User: What chemical problem does this site on the DUF1877 family protein pose for a 76-residue minibinder?

The target sequence: MSMSFFLQAFTAAQLEQMRDDPECINTLVDGQQAQAAIDLDYVGDALRIALNGVGFASDEMVGEVLSFGCMLVDPELVKVQAAMLARWDQPRLMARVEEMYNDEEAEEMPDVQVSGPALWPHFVTLQQFYQQAAQQGWAVLIYLA

The starting binder: SNIELQNLAWNFIRDVAFKLVKETGSKEFKLLEWEIGPGHLEATFESAHGRKYLAEADYDADLRISDMRVRIREIN

Predicted complex (target, then binder):
Amino acid sequence: MSMSFFLQAFTAAQLEQMRDDPECINTLVDGQQAQAAIDLDYVGDALRIALNGVGFASDEMVGEVLSFGCMLVDPELVKVQAAMLARWDQPRLMARVEEMYNDEEAEEMPDVQVSGPALWPHFVTLQQFYQQAAQQGWAVLIYLA
Amino acid sequence: SNIELQNLAWNFIRDVAFKLVKETGSKEFKLLEWEIGPGHLEATFESAHGRKYLAEADYDADLRISDMRVRIREIN
Repeated sequence: MSMSFFLQAFTAAQLEQMRDDPECINTLVDGQQAQAAIDLDYVGDALRIALNGVGFASDEMVGEVLSFGCMLVDPELVKVQAAMLARWDQPRLMARVEEMYNDEEAEEMPDVQVSGPALWPHFVTLQQFYQQAAQQGWAVLIYLA
Repeated sequence: SNIELQNLAWNFIRDVAFKLVKETGSKEFKLLEWEIGPGHLEATFESAHGRKYLAEADYDADLRISDMRVRIREIN
């Protein structure tokens, strides 16, 4: 059984609601109250490692919600990560994936190994999601399920 | 930095989640508590059936955890 990486976008007001009462995260996520949502499926971990965590990092973890907690990415960090993701293209991702799998000194390998061509559509999904969220001034919530 | 510590905690929780799901065949958990201390991480999970699991890991000066250092045991 594989874990999926999910990302959901929320307004600044919804982010404030989550910070005021973190338990509402369960309701907002389960009740499909997000402005946008993507499922990176079982390949999300490979994508995270390939991107060196870009798109998956935050300074705000909420641990006592959902099955495995979540990370909250505020709108300013969303804009930063969107800009970083915009610098990637298919040749760069392909080269990075090859480097990642050939690194004998790697301290981290994904749960499921996925080829560069298979990862590319999921990267595009992630890149477009962040671009939209940044343009709208949204926050992002990242979780596993 | 705070970002580095939160990413470390998330990486730990993610690794625990993958191991718990693989070991138990279930995704139905609740993270009860977690803590990051000097060189040490721990978290407690409860399954839908009330079984509790303690996960622990050590991290080095570069804020890295290897998969071989994440340990999980049932504590009920």

Model: The site mixes greasy methionines and aromatic rings with exposed backbone and charged, mostly acidic, side chains. A binder must cover the former without stranding polar groups away from water. All structures and binding effects here are computed, not measured.

User: What's the likely effect of N7Q, R14Y and F45N?

Model: Likely a loss in binding, so the start remains the parent. On the binder's first helix, Q7 drops a hydrogen bond to target S58, and Y14 gives up salt bridges to target D45 and E108. In the second strand, N45 only grazes target F68. Any of these could be responsible.

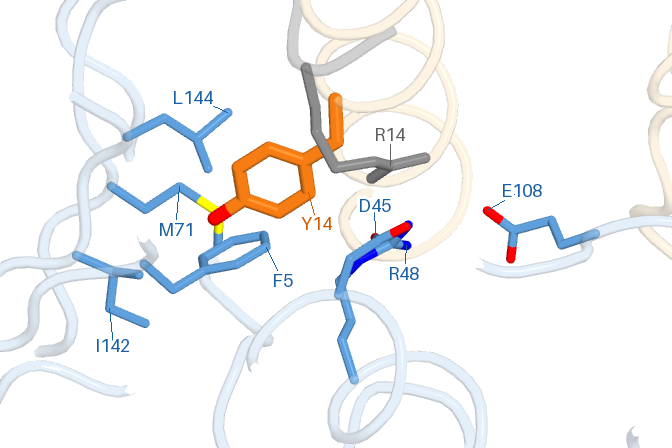
R14Y near target D45, R48 and E108, with the old side chain gray, the new orange and target residues blue. In every panel, a dashed line is a polar contact in that particular model; the discussion ignores those that don't recur across predictions.

User: Compare the Q6R, G25A, K27Q variant with the parent: which binds more tightly?

Model: The parent is predicted to. The variant has no reliable pose, so its contacts are unknown. In the parent, Q6 hydrogen-bonds to the backbone of target M61, and loop residue K27 to that of target S2. The mutations may disturb these.

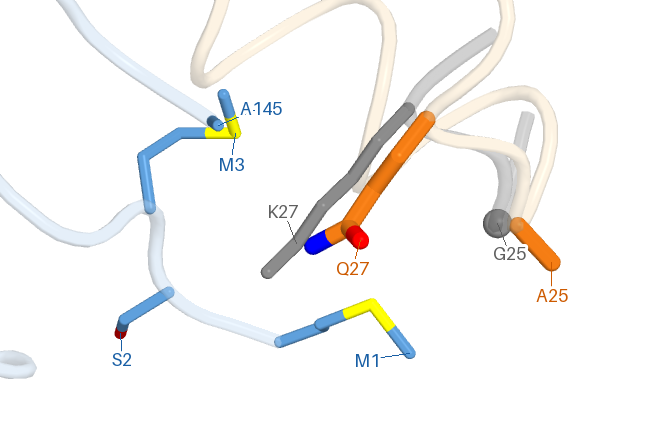
K27Q and G25A near target M1, S2 and M3.

User: Which direction does affinity move with W10M and W34L?

Model: Downward, in the prediction. L34, in the first strand, still meets target M61. M10 keeps target M71 and L144 but loses G69, C70 and Y143, suggesting that a slim chain cannot replace the broad ring.

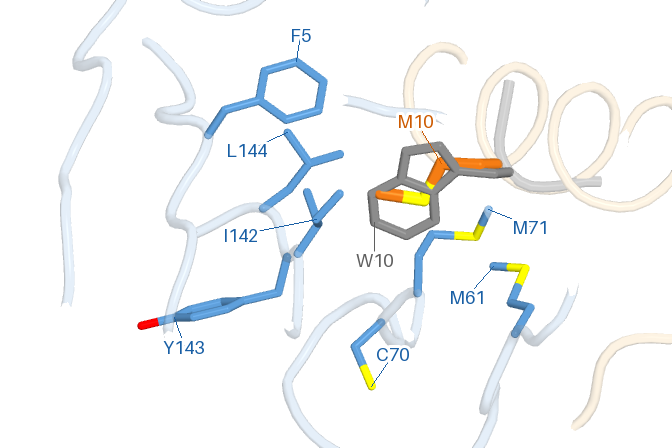
W10M near target M71, Y143 and L144.

User: What should Q6S and I65F do?

Model: Likely bring a large gain in binding, making this the new parent. S6 hydrogen-bonds to the backbone of target S58 instead of M61, and binder I3 shifts onto target G53, A57 and M84. Loop residue F65 makes no lasting target contact. The shorter serine may let the helix reseat, though neither mutation is tested alone.

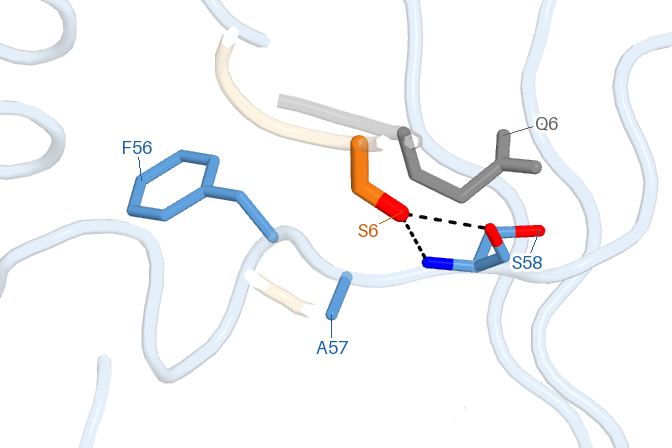
Q6S near target F56, A57 and S58, with the old binder laid onto the new pose.

User: Which binds more tightly, the parent or the S1D, R14K, F29V variant?

Model: The parent, by a wide predicted margin. K14 still pairs with target D45 and adds D111, but loses E108 and a hydrogen bond to the M109 backbone. Lysine may not reproduce arginine's spread of hydrogen bonds. However, V29 also puts less bulk against target F68, while D1 stays off the interface.

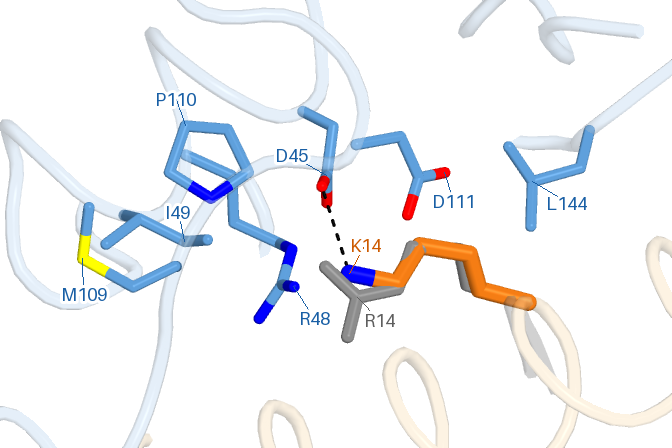
R14K near target D45, M109 and D111.

User: Where does affinity go with R14G and L31F?

Model: It is predicted to fall. F31, in the first strand, adds contact with target M61 and G69, but G14 forfeits arginine's salt bridges. Glycine also tends to destabilize helices, so it may mask any benefit from the ring.

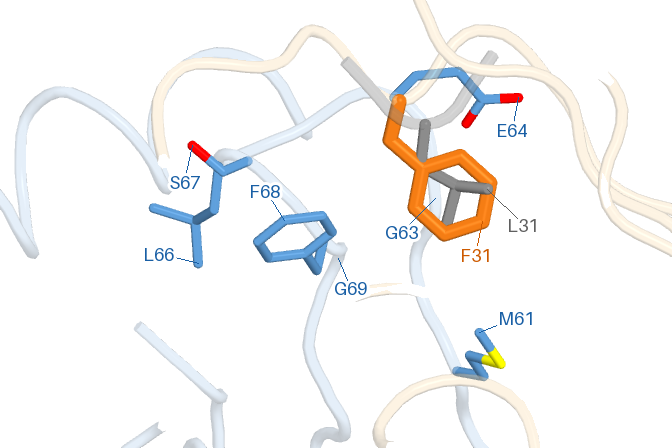
L31F near target M61, G63, F68 and G69.

User: What's the likely effect of A9V, F18K and K27R?

Model: Likely a gain in binding, and all three carry forward. V9 reaches the target's greasy M61 and M71. F18 hardly met the target, whereas K18 forms a salt bridge with its D111. R27 keeps a backbone hydrogen bond to target S67 but leaves M1 and A145, so the two helix mutations seem the likelier contributors.

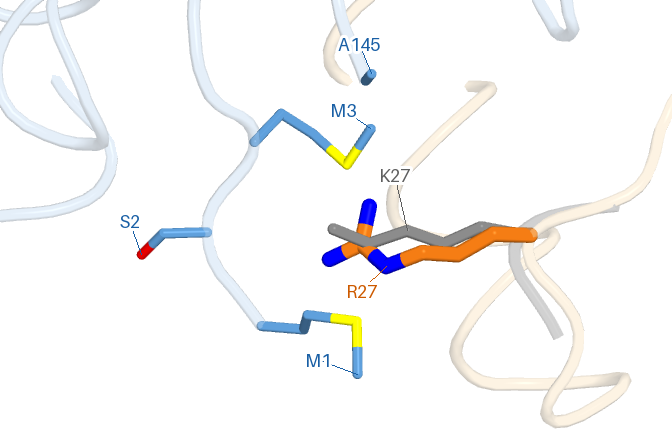
K27R near target M1, M3 and A145.

User: How does the W10Y, K18E, E28S variant compare with the parent?

Model: The parent is expected to bind far more tightly. E18 turns the salt bridge with target D111 into a like-charge encounter, a plausible cause. Y10 keeps most of tryptophan's contacts but loses target Y143, and loop residue S28 has no lasting partner.

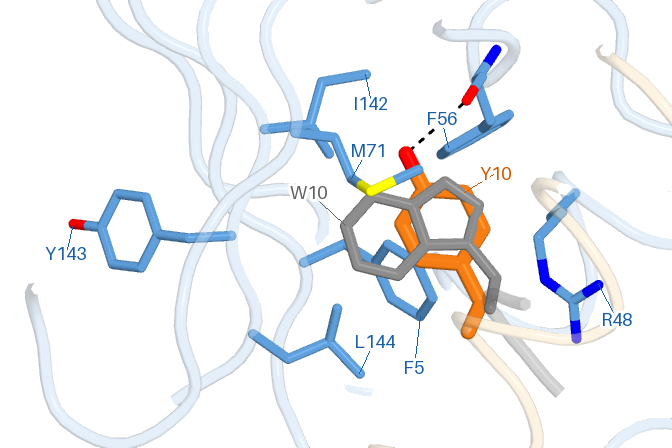
W10Y near target F5, F56, M71 and Y143.

User: Which way do I3Y and F29V move affinity?

Model: Downward, as modelled. Y3 trades target G53 for V54 and Q81, while V29 still touches target F68. Tyrosine may fit less snugly, or valine cover less surface; the contacts don't settle it.

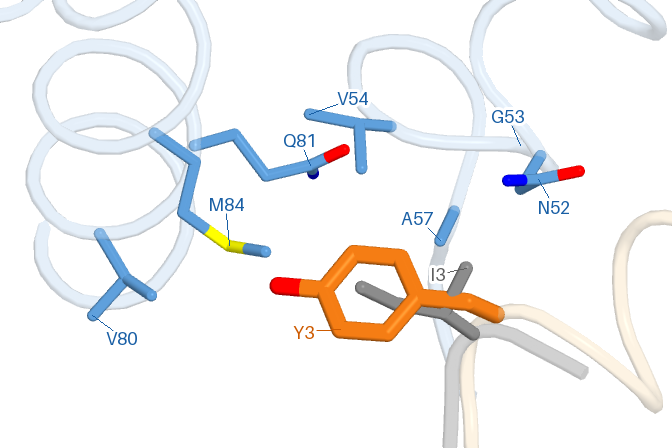
I3Y near target G53, V54, Q81 and M84.

User: What would I13G, V21I and F29V do?

Model: Likely weaken binding. I21 extends from target M1 to M3 and F68, and V29 gains a backbone hydrogen bond to target S67. But G13 leaves target M61 and scarcely reaches L144. A gap in the helix's greasy face may outweigh those additions.

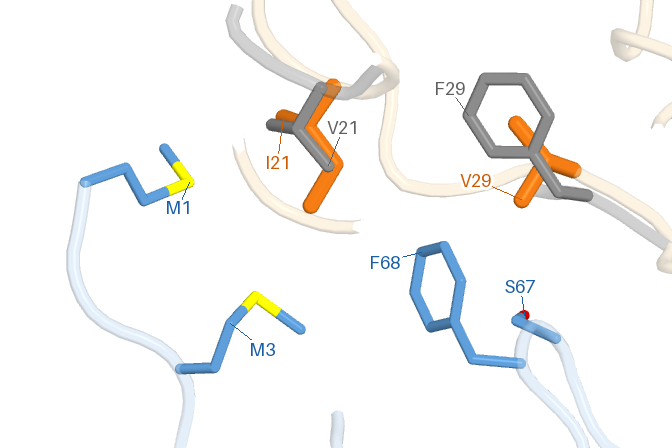
V21I and F29V near target M1, M3, S67 and F68.

User: Between the parent and the N7F, F29I, R69G variant, which binds more tightly?

Model: Neither; they look equivalent in the prediction, so the parent stays. F7 swaps a hydrogen bond to target R48 for contact with I49, N52, G53 and E108. I29 still meets target F68, and G69 loses a loop's salt bridge to target E108. Gains and losses may cancel.

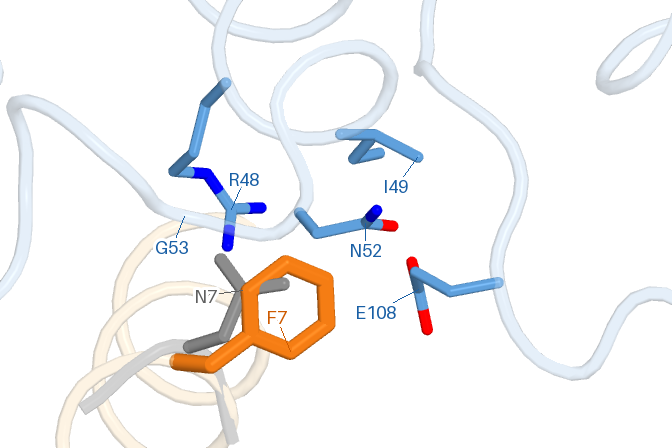
N7F near target R48, I49, N52 and G53.

User: Which direction does affinity take with N7A and R14E?

Model: Sharply downward, by prediction. A7 loses its hydrogen bonds to target R48. E14 pairs with that arginine, but abandons salt bridges to target D45, E108 and D111 and sits close to D45's like charge. This mostly acidic patch probably disfavors another acid.

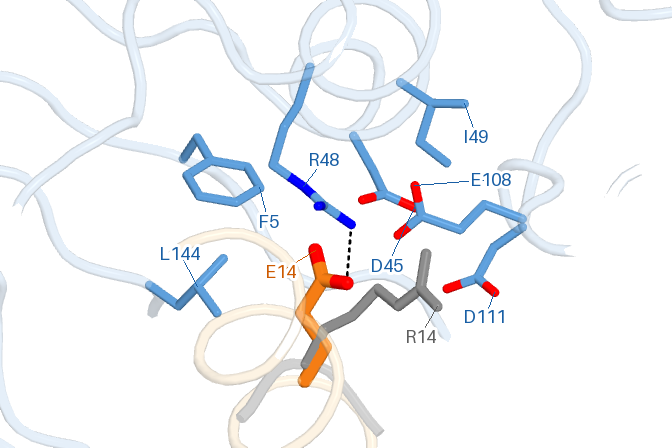
R14E near target D45, R48, E108 and D111.

User: What's the likely effect of N2D and R14L?

Model: Likely a loss in binding. D2 loses asparagine's faint contact with target S58 and D59. L14 reaches the target's nonpolar M3, F5 and L144 but offers the nearby acids no partner, so greasy contact alone may be insufficient here.

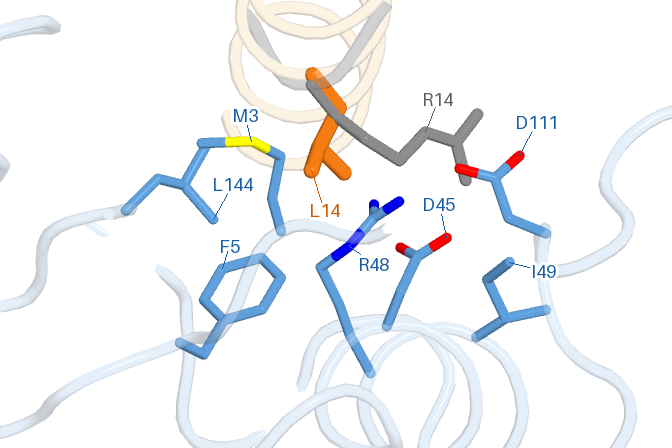
R14L near target M3, F5, D45 and L144.

User: Compare the N2I, N11S, R14Y variant with the parent: which binds more tightly?

Model: The variant is predicted to, and becomes the parent. I2 rests against target S58 and D59, and S11 hydrogen-bonds to target E108 instead of R48. Y14 lies against target M3, F5 and L144 while hydrogen-bonding to D111 and the M3 backbone, plausibly satisfying both sides of this patch. In the first round it lacked those bonds and the design lost, so its value seems to depend on context.

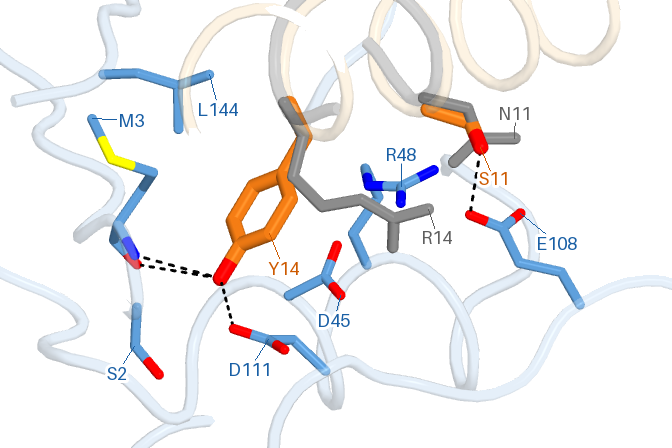
R14Y and N11S near target M3, R48, E108 and D111.

User: Where do I3Y, F29V and K30R take affinity?

Model: Downward, in the model. Y3 again leaves target G53 and reaches Q81, V29 still meets target F68, and R30, like lysine, only brushes target S67. I3Y and F29V have lost together before, but their effects remain unseparated.

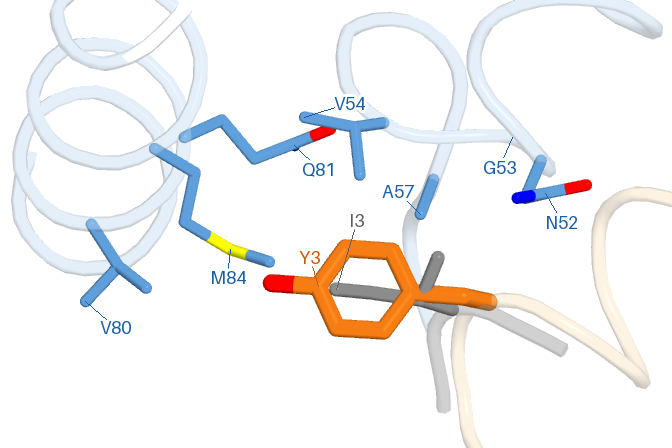
I3Y near target G53, A57, Q81 and M84.

User: What's the likely effect of Y14K, E28D and F29I?

Model: Likely a large loss in binding. K14 forms salt bridges with target D45, E108 and D111, but sits near R48's positive charge and loses tyrosine's contacts with M3, F5 and L144. D28 has no lasting partner, and I29 still meets target F68. Salt bridges alone apparently cannot replace the ring, though the other mutations may contribute.

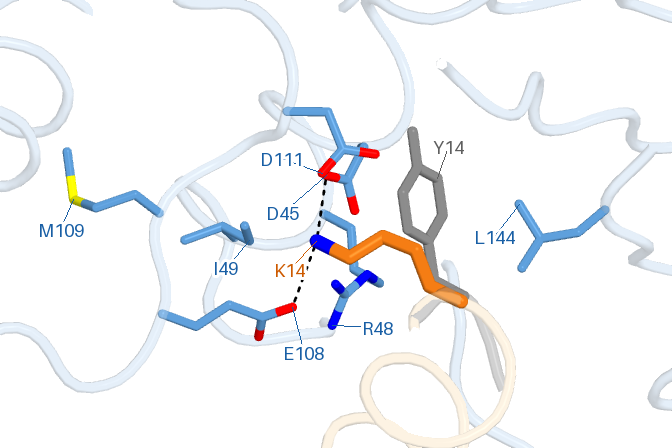
Y14K near target D45, R48, E108 and D111.

User: Which design comes out best, and what does this target want?

Model: The best carries N2I, Q6S, A9V, N11S, R14Y, F18K, K27R and I65F. It is predicted to bind far better than the start, with a confidently modelled interface.

Its sequence: SIIELSNLVWSFIYDVAKKLVKETGSREFKLLEWEIGPGHLEATFESAHGRKYLAEADYDADLRFSDMRVRIREIN

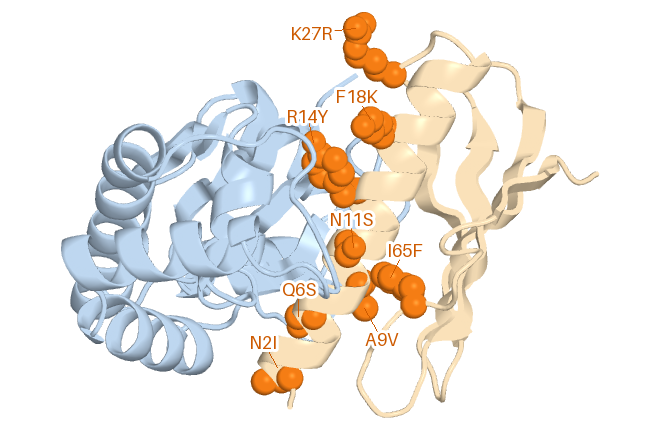
The final complex, with the target pale blue, the binder pale orange and side chains that differ from the start as orange spheres.

The predictions favor a first helix with tryptophan at 10, against target F5, F56, M71 and L144, and nonpolar residues at 3, 9 and 13. They favor small serine at 6 beside the target's S58 backbone, and lysine at 18 facing its D111. At 14, tyrosine suits the mixed patch when its hydroxyl finds partners. From the strands, binder F29, L31, W34 and F45 cover the target's M61 to G69 stretch.

They disfavor acids at 14 or 18, lysine or leucine at 14, glycine at 13 or 14, smaller side chains at 10, and I3Y combined with F29V. Because mutations always came in groups, each single-position preference remains an inference.